Interviewer: The target is a bacterial integron gene cassette protein: MTRPISSIEATVLENAVRIGAVGNLSPETVASIRQLSVTATCKCGCATVWFGPKGDAAKGSIAAEACGTWNGVTIDIIVWCTDGQIVGLEVVGAGKVGLPDPTSVRSMEQWFQAP

The starting minibinder is: NIEIMFRKDRIPIRIGKGKFISAKAKASRFGNRSKSHEVRKEIKSKLKKVSNAEELKEVLEEIKELLLNQ

A model of the two together, with the target as the first chain:
Amino acid sequence: MTRPISSIEATVLENAVRIGAVGNLSPETVASIRQLSVTATCKCGCATVWFGPKGDAAKGSIAAEACGTWNGVTIDIIVWCTDGQIVGLEVVGAGKVGLPDPTSVRSMEQWFQAP
Amino acid sequence: NIEIMFRKDRIPIRIGKGKFISAKAKASRFGNRSKSHEVRKEIKSKLKKVSNAEELKEVLEEIKELLLNQ
Repeated sequence: MTRPISSIEATVLENAVRIGAVGNLSPETVASIRQLSVTATCKCGCATVWFGPKGDAAKGSIAAEACGTWNGVTIDIIVWCTDGQIVGLEVVGAGKVGLPDPTSVRSMEQWFQAP
Repeated sequence: NIEIMFRKDRIPIRIGKGKFISAKAKASRFGNRSKSHEVRKEIKSKLKKVSNAEELKEVLEEIKELLLNQ
């Protein structure tokens, strides 16, 4: 299945890249986030989505790491890239988790330091 | 070296020296990201069940093995 990235997905992705960058994405790539197409979803039912022609089989490196809150649960957010292109927005929790509140996105250092 | 700060909702895994390295760092070495996603979920599930320092030590060794075999 293929669909456009949703506005909420794009906002989470943009915030994660801005706050948790661990590599260099070009400004053009960041400006194009809202043009991404979702090409695969996670069979576990979590909000993880993959972009590009290889879907969930794509290889890549981490472009950004952050965490956020979904229904009171802290979850990890990972942005994947391949050859300078964003190929995944992964969310990780102990079970099935949704998209975090975009305003809850924090860097890993900020998360460790919070009370 | 693995250096861990215990706090049930904030358990980082630091492998080697320098900054904390999360369980999801360096995933480009392992290729298939959906497979590593399942490992990352398993890690979070194991950490959620930890209730004391002794359990944490055991779980961290299991996590180390999962990461080495990924």

Designer: All structures and binding changes here are computed predictions, not measurements.

Interviewer: The first round is H37Y, in the binder's first helix, where the histidine lies against target E90 and hydrogen-bonds to it. Is binding preserved?

Designer: No, it's predicted to be reduced, so the starting design remains the current lead. The variant can't be placed reliably on the target, which leaves its contacts unknown. Tyrosine may be too long to sit where histidine meets that carboxylate.

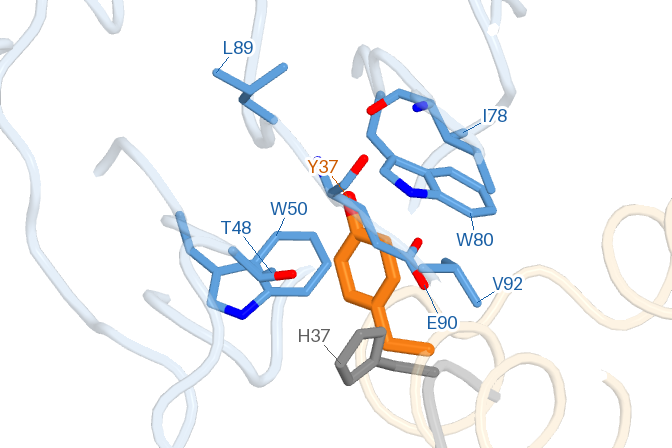
Binder H37Y laid onto the earlier pose, with the old side chain gray, the new one orange, and target residues including T48, W50 and E90 blue. In every panel, a dashed line is a polar contact in that particular model; only those that persist from model to model count as bonds in the text.

Interviewer: Binder P12, in the second strand, rests on target F112. Is P12M worth synthesizing if I want tighter binding?

Designer: Yes, likely worth it: predicted binding improves greatly, and this becomes the current lead. Methionine reaches both W111 and F112 of the target, and the pose shifts. Binder E3 gains a hydrogen bond to target W111, while binder M5 moves from target F112 to T74. A longer, flexible nonpolar side chain probably covers the two rings better, and removing proline may also suit the strand.

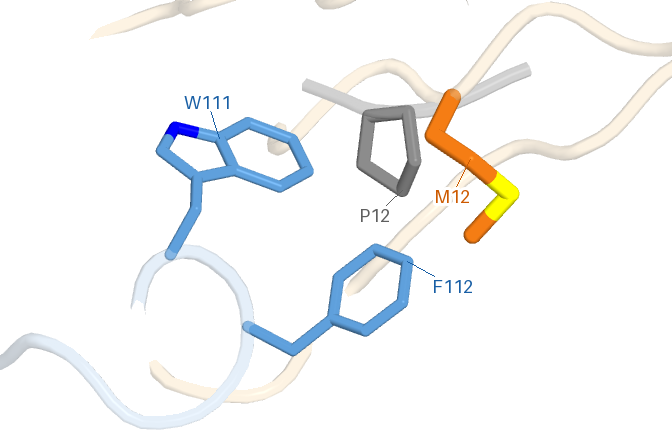
Binder P12M beside target W111 and F112.

Interviewer: G31 sits in a binder loop and has no consistent contact with the target. G31A: good idea or bad idea?

Designer: Bad idea; predicted binding drops, so glycine stays. Alanine makes no consistent contact either, yet the binder docks differently. The contacts don't explain this, though the loop may need a backbone shape that glycine adopts more easily.

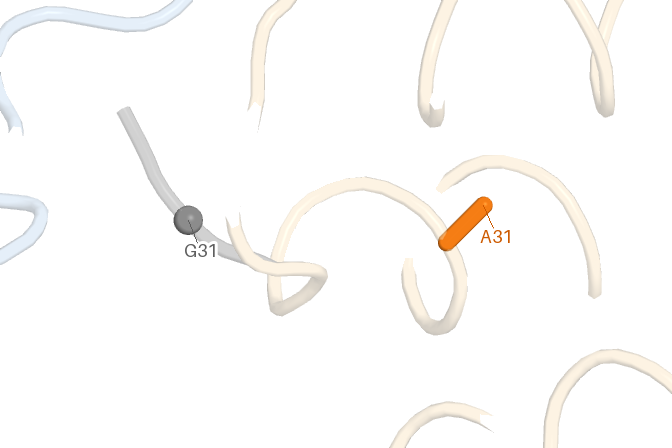
Binder G31A, with the old binder laid onto the new pose and no target residue near enough to draw.

Interviewer: Binder R33, in the first helix, lies against target W50, A58, W80 and V87, and hydrogen-bonds to the backbone of G55 and A58. Does binding survive R33V?

Designer: No, it's predicted to fall sharply, and arginine is kept. No dependable pose emerges for the variant. Valine branches right beside the backbone, which might be awkward in this helix or against the target's tryptophans.

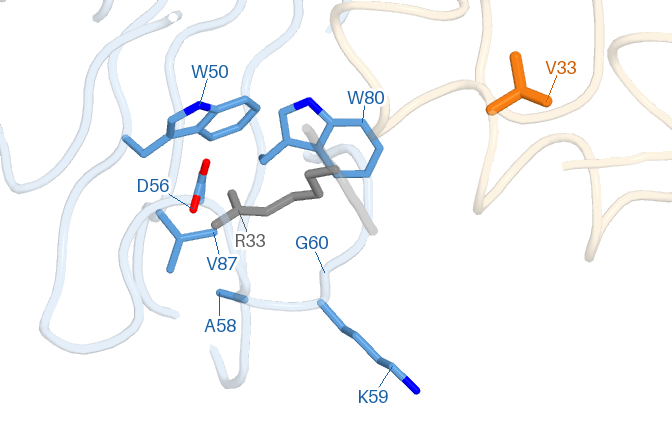
Binder R33V laid onto the earlier pose, near target W50, A58, W80 and V87.

Interviewer: I4, in the binder's first strand, only grazes target D76. Is I4A worth making?

Designer: Yes, probably. Modelled binding improves, and I4A joins P12M in the current lead. Alanine itself just brushes target D76 and W111. Elsewhere, binder H37 gains a hydrogen bond to target T48, while binder F6 and K8 lose touch with target V92 and I62, respectively. Any benefit seems indirect, perhaps from how the strand settles.

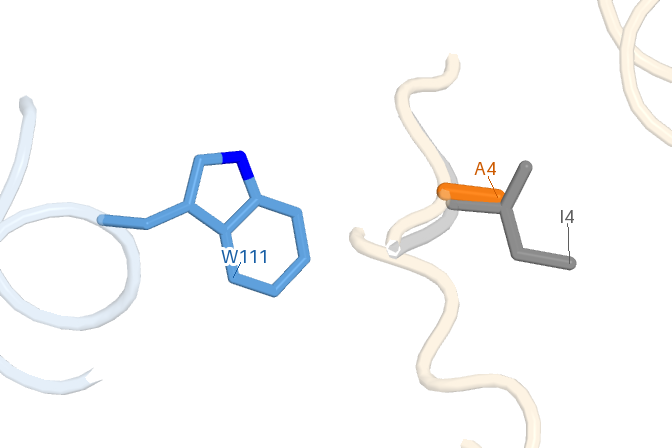
Binder I4A beside target W111.

Interviewer: On this new lead, binder G31 still has no regular partner on the target. Is G31A a good or bad idea here?

Designer: Bad idea; computed binding drops steeply, and the mutation is left out. Alanine finds no partner either, but the pose shifts. Binder R29 gains a salt bridge with target E109, among other new contacts, while binder E3 loses its hydrogen bond to target W111 and binder M5 leaves target T74 and I75. A small loop change may be repositioning distant parts of the interface.

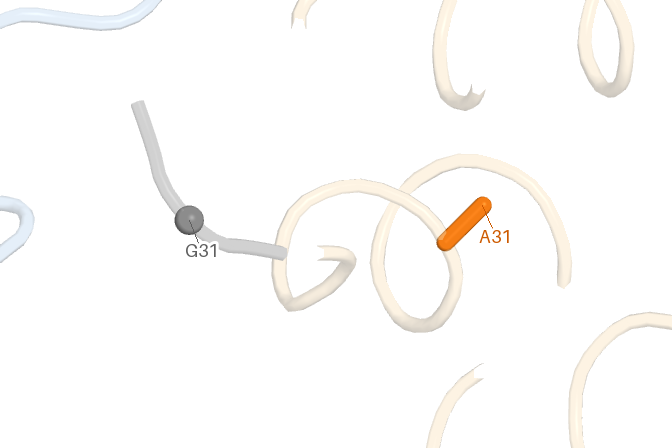
Binder G31A, with the previous binder superposed on the new pose and no target residue within drawing range.

Interviewer: Binder R33 now touches target W50, A58, W80 and V87, with hydrogen bonds to the backbone of G55, A58 and V87. Is binding preserved in R33P?

Designer: Yes, essentially preserved in the prediction, though the lead keeps arginine. Proline still meets target W50 and W80 without those hydrogen bonds. Binder S34 picks up target W50, and binder H37 loses its bond to target T48. So arginine's charge and length appear dispensable, and valine's problem may be its particular shape. Proline is often tolerated near the start of a helix.

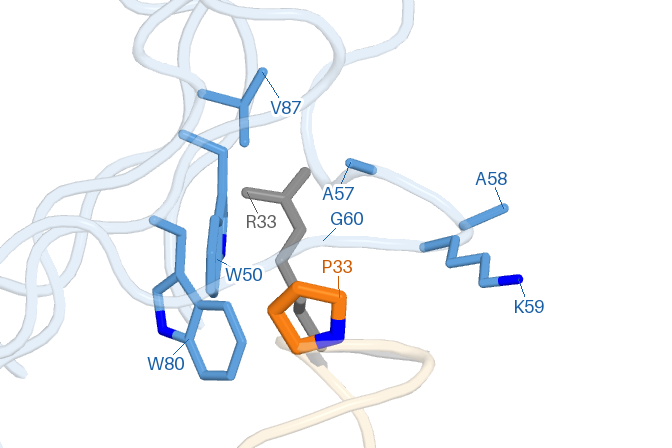
Binder R33P among target W50, A58, W80 and V87.

Interviewer: K8, in a binder loop, hydrogen-bonds through its backbone to target E65. Would you synthesize K8E for tighter binding?

Designer: Probably not; predicted binding looks unchanged, and lysine stays. Glutamate rests against target I62 instead. Binder S28 gains contact with target W80 and binder R33 a backbone hydrogen bond with target D56, while binder H37 loses its bond to target T48. These exchanges may cancel, and charge seems to matter little here.

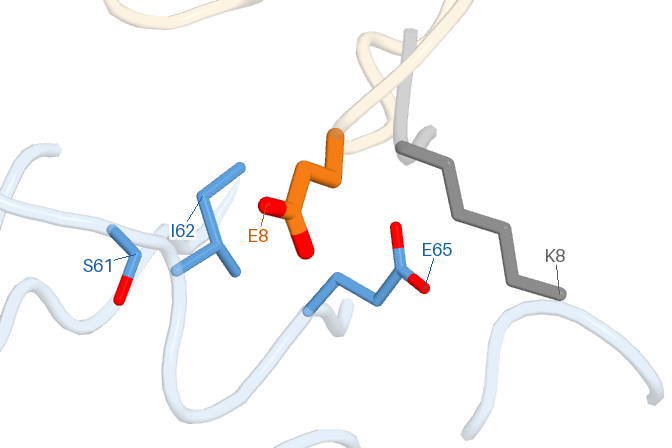
Binder K8E near target S61, I62 and E65.

Interviewer: R14, in the binder's second strand, lies along target W111 and hydrogen-bonds to its backbone. R14I: good idea or bad?

Designer: Bad idea; expected binding is much weaker, so the lead is unchanged. Isoleucine touches target F112 instead of W111. Binder E3 also loses its bond to target W111, and binder M5 comes away from target T74 and I75. Holding that tryptophan may help keep the neighbouring strand seated.

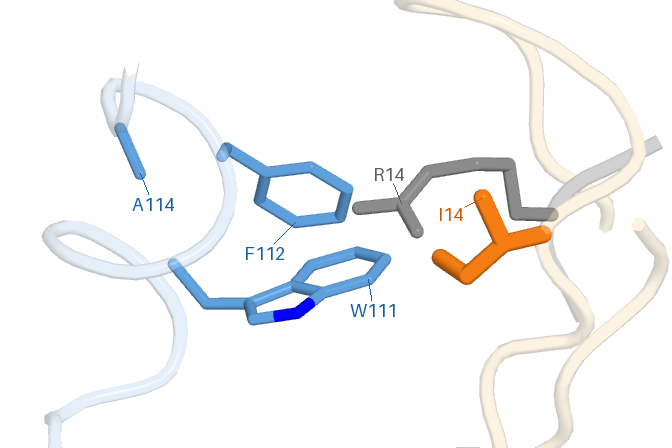
Binder R14I with target W111, F112 and A114.

Interviewer: Binder M12 covers target W111 and F112. Is binding preserved with M12F?

Designer: Preserved and improved, the prediction says. The current lead now carries I4A and phenylalanine at position 12. The target partners are the same two residues, so the gain plausibly comes from fit: a broad, rigid ring may nest against two aromatic side chains better than flexible methionine does.

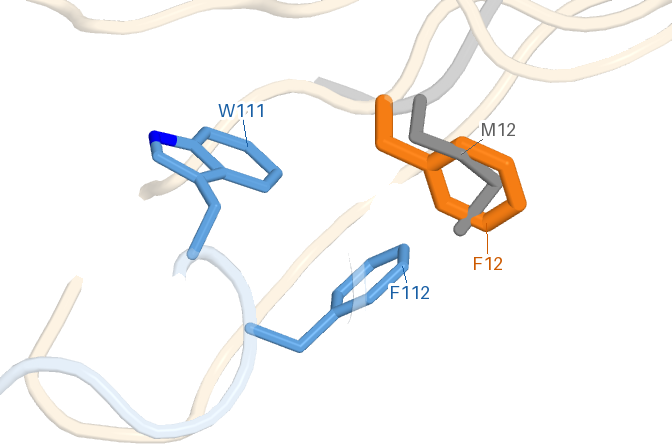
Binder M12F beside target W111 and F112.

Interviewer: In this lead, binder G31 just skims target K59. Is G31A worth making in that setting?

Designer: No, it's predicted to bind far worse, and glycine remains. Alanine has no lasting target contact, and the binder takes a different pose. A loss in three backgrounds strengthens the inference that this loop depends on glycine's backbone freedom.

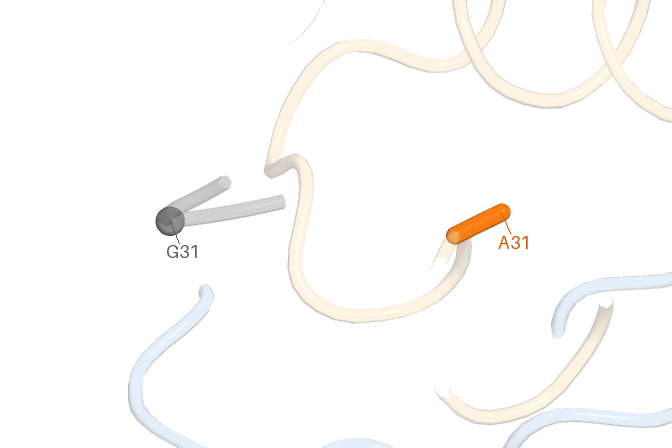
Binder G31A, with the old binder overlaid on the new pose and no target residue close enough to show.

Interviewer: Back to binder R14, with its contact and backbone hydrogen bond to target W111. R14Y: good idea or bad?

Designer: Neither, really. Modelled binding holds steady, and the lead keeps arginine. Tyrosine gives up the hydrogen bond but stays on target W111 and reaches P115. Binder F20 also meets target P115, and binder S45 bonds to the backbone of target A94. Compared with isoleucine, this suggests that covering the tryptophan matters more than carrying a charge.

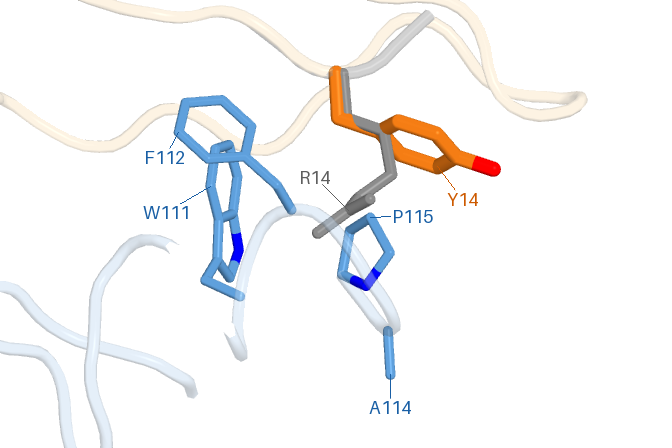
Binder R14Y with target W111, F112, A114 and P115.

Interviewer: M5, in the binder's first strand, nestles among target T74, I75, D76, M108 and W111. Does M5E preserve binding?

Designer: No, predicted binding is greatly reduced, so methionine stays. Glutamate still touches target M108 and W111, but puts a negative charge near target D76. Binder F6 loses its contact and backbone hydrogen bond with that aspartate, and binder R33 no longer leans on target V87. Charge repulsion, plus the cost of burying a carboxylate, is the likely cause.

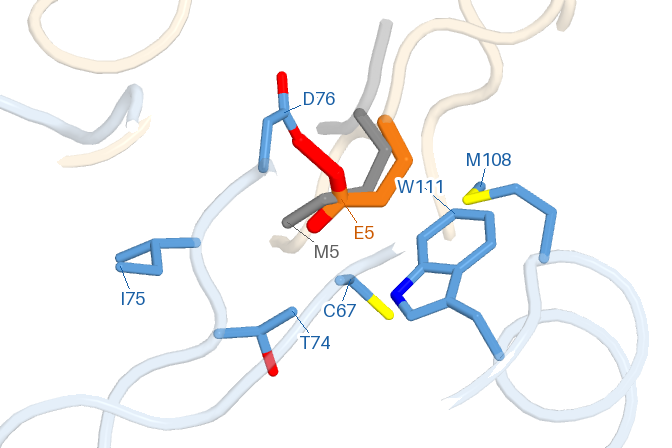
Binder M5E among target T74, I75, D76, M108 and W111.

Interviewer: F20, in the binder's third strand, sits against target W111 and F112. Is F20W worth synthesizing?

Designer: No, it's expected to bind much worse, and phenylalanine is retained. Tryptophan keeps target F112 and adds a backbone-to-backbone hydrogen bond there, but loses W111. The pose shifts: binder E3 loses its bonds to target T74 and W111, and binder M5 trades target T74 for F112. The larger ring probably doesn't fit the existing aromatic cluster.

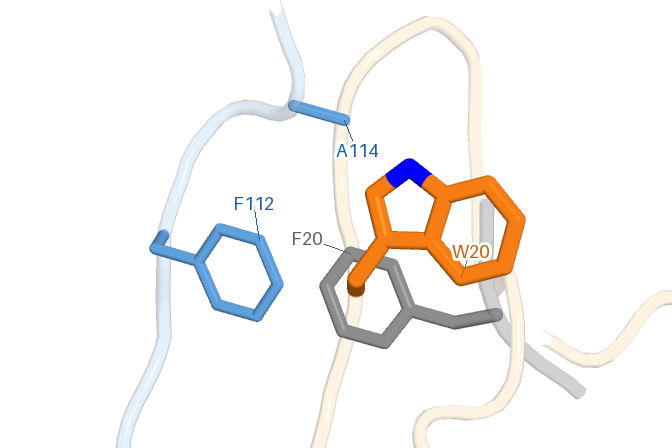
Binder F20W near target F112 and A114, with the old binder laid onto the new pose.

Interviewer: What about R14V, replacing the binder arginine that lies on target W111 and bonds to its backbone? Good idea or bad?

Designer: Bad idea; computed binding falls a long way, and the lead stands. Valine touches target W111 and F112 without the hydrogen bond. Binder R7 gains a salt bridge with target E65, but binder E3, M5 and F6 lose interactions with target T74, I75 and D76, respectively. Merely touching the tryptophan is apparently not enough. Arginine and tyrosine may offer a reach that the shorter, beta-branched valine and isoleucine lack.

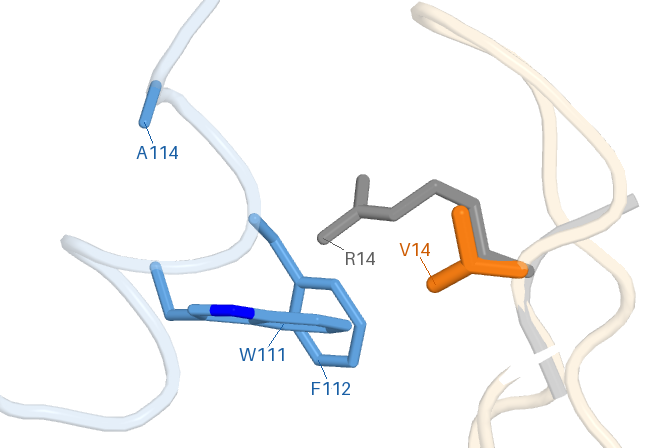
Binder R14V with target W111, F112 and A114.

Interviewer: Binder R33 contacts target W50, A58, K59, W80 and V87, and bonds to the backbone of G55, A58 and V87. Is binding preserved in R33K?

Designer: Yes, it's predicted to be essentially preserved, and arginine stays in the lead. Lysine still lies against target W50, W80 and V87 and bonds to the backbone of G55 and A58. Nearby, binder R29, F30 and S36 gain contacts with target I62, S61 and W80, respectively. A long chain with a hydrogen-bonding tip seems to do much the same job as arginine.

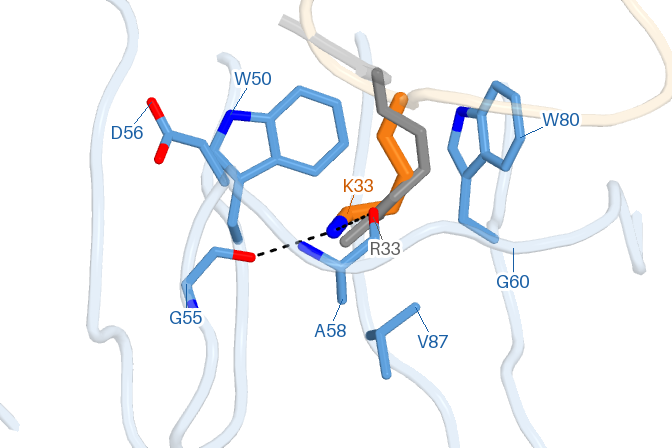
Binder R33K among target W50, G55, A58, W80 and V87.

Interviewer: Which design comes out best overall?

Designer: The one carrying I4A and P12F, the latter reached by way of methionine. It has a confidently modelled interface and is predicted to bind far better than the start: NIEAMFRKDRIFIRIGKGKFISAKAKASRFGNRSKSHEVRKEIKSKLKKVSNAEELKEVLEEIKELLLNQ

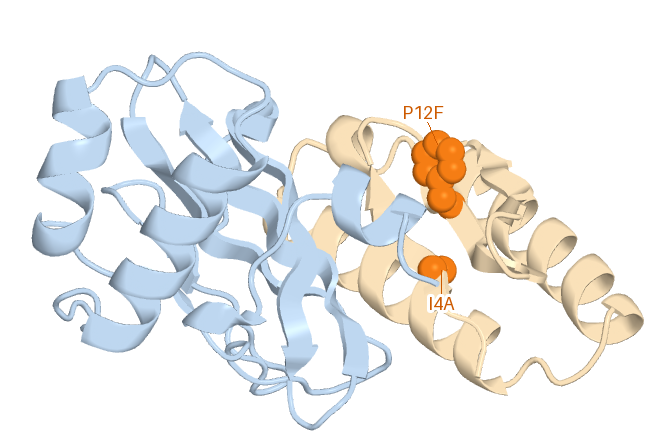
The whole final complex, with the target pale blue, the binder pale orange, and the side chains changed by I4A and P12F as orange spheres.

Interviewer: So what does this target want from a binder?

Designer: The predictions favor close nonpolar cover over target W111 and F112. On the binder, that means phenylalanine at 12 and 20, arginine or tyrosine at 14, and methionine at 5, which spans target W111 and the strand from T74 to D76. Hydrogen bonds from binder E3 and the F6 backbone accompany that arrangement. Alanine is preferred to isoleucine at 4, and glycine to alanine at 31, both probably for indirect reasons.

Along the binder's helix, the predictions favor histidine at 37, facing target T48 and E90, while binder R40 and K44 form salt bridges with target E90 and D76, though no mutation tests those two. Binder position 33 accepts arginine, lysine or proline against target W50 and W80, and position 8 tolerates either charge.

They disfavor glutamate at binder position 5 beside target D76, beta-branched residues at 14, valine at 33, and larger rings at 20 or 37.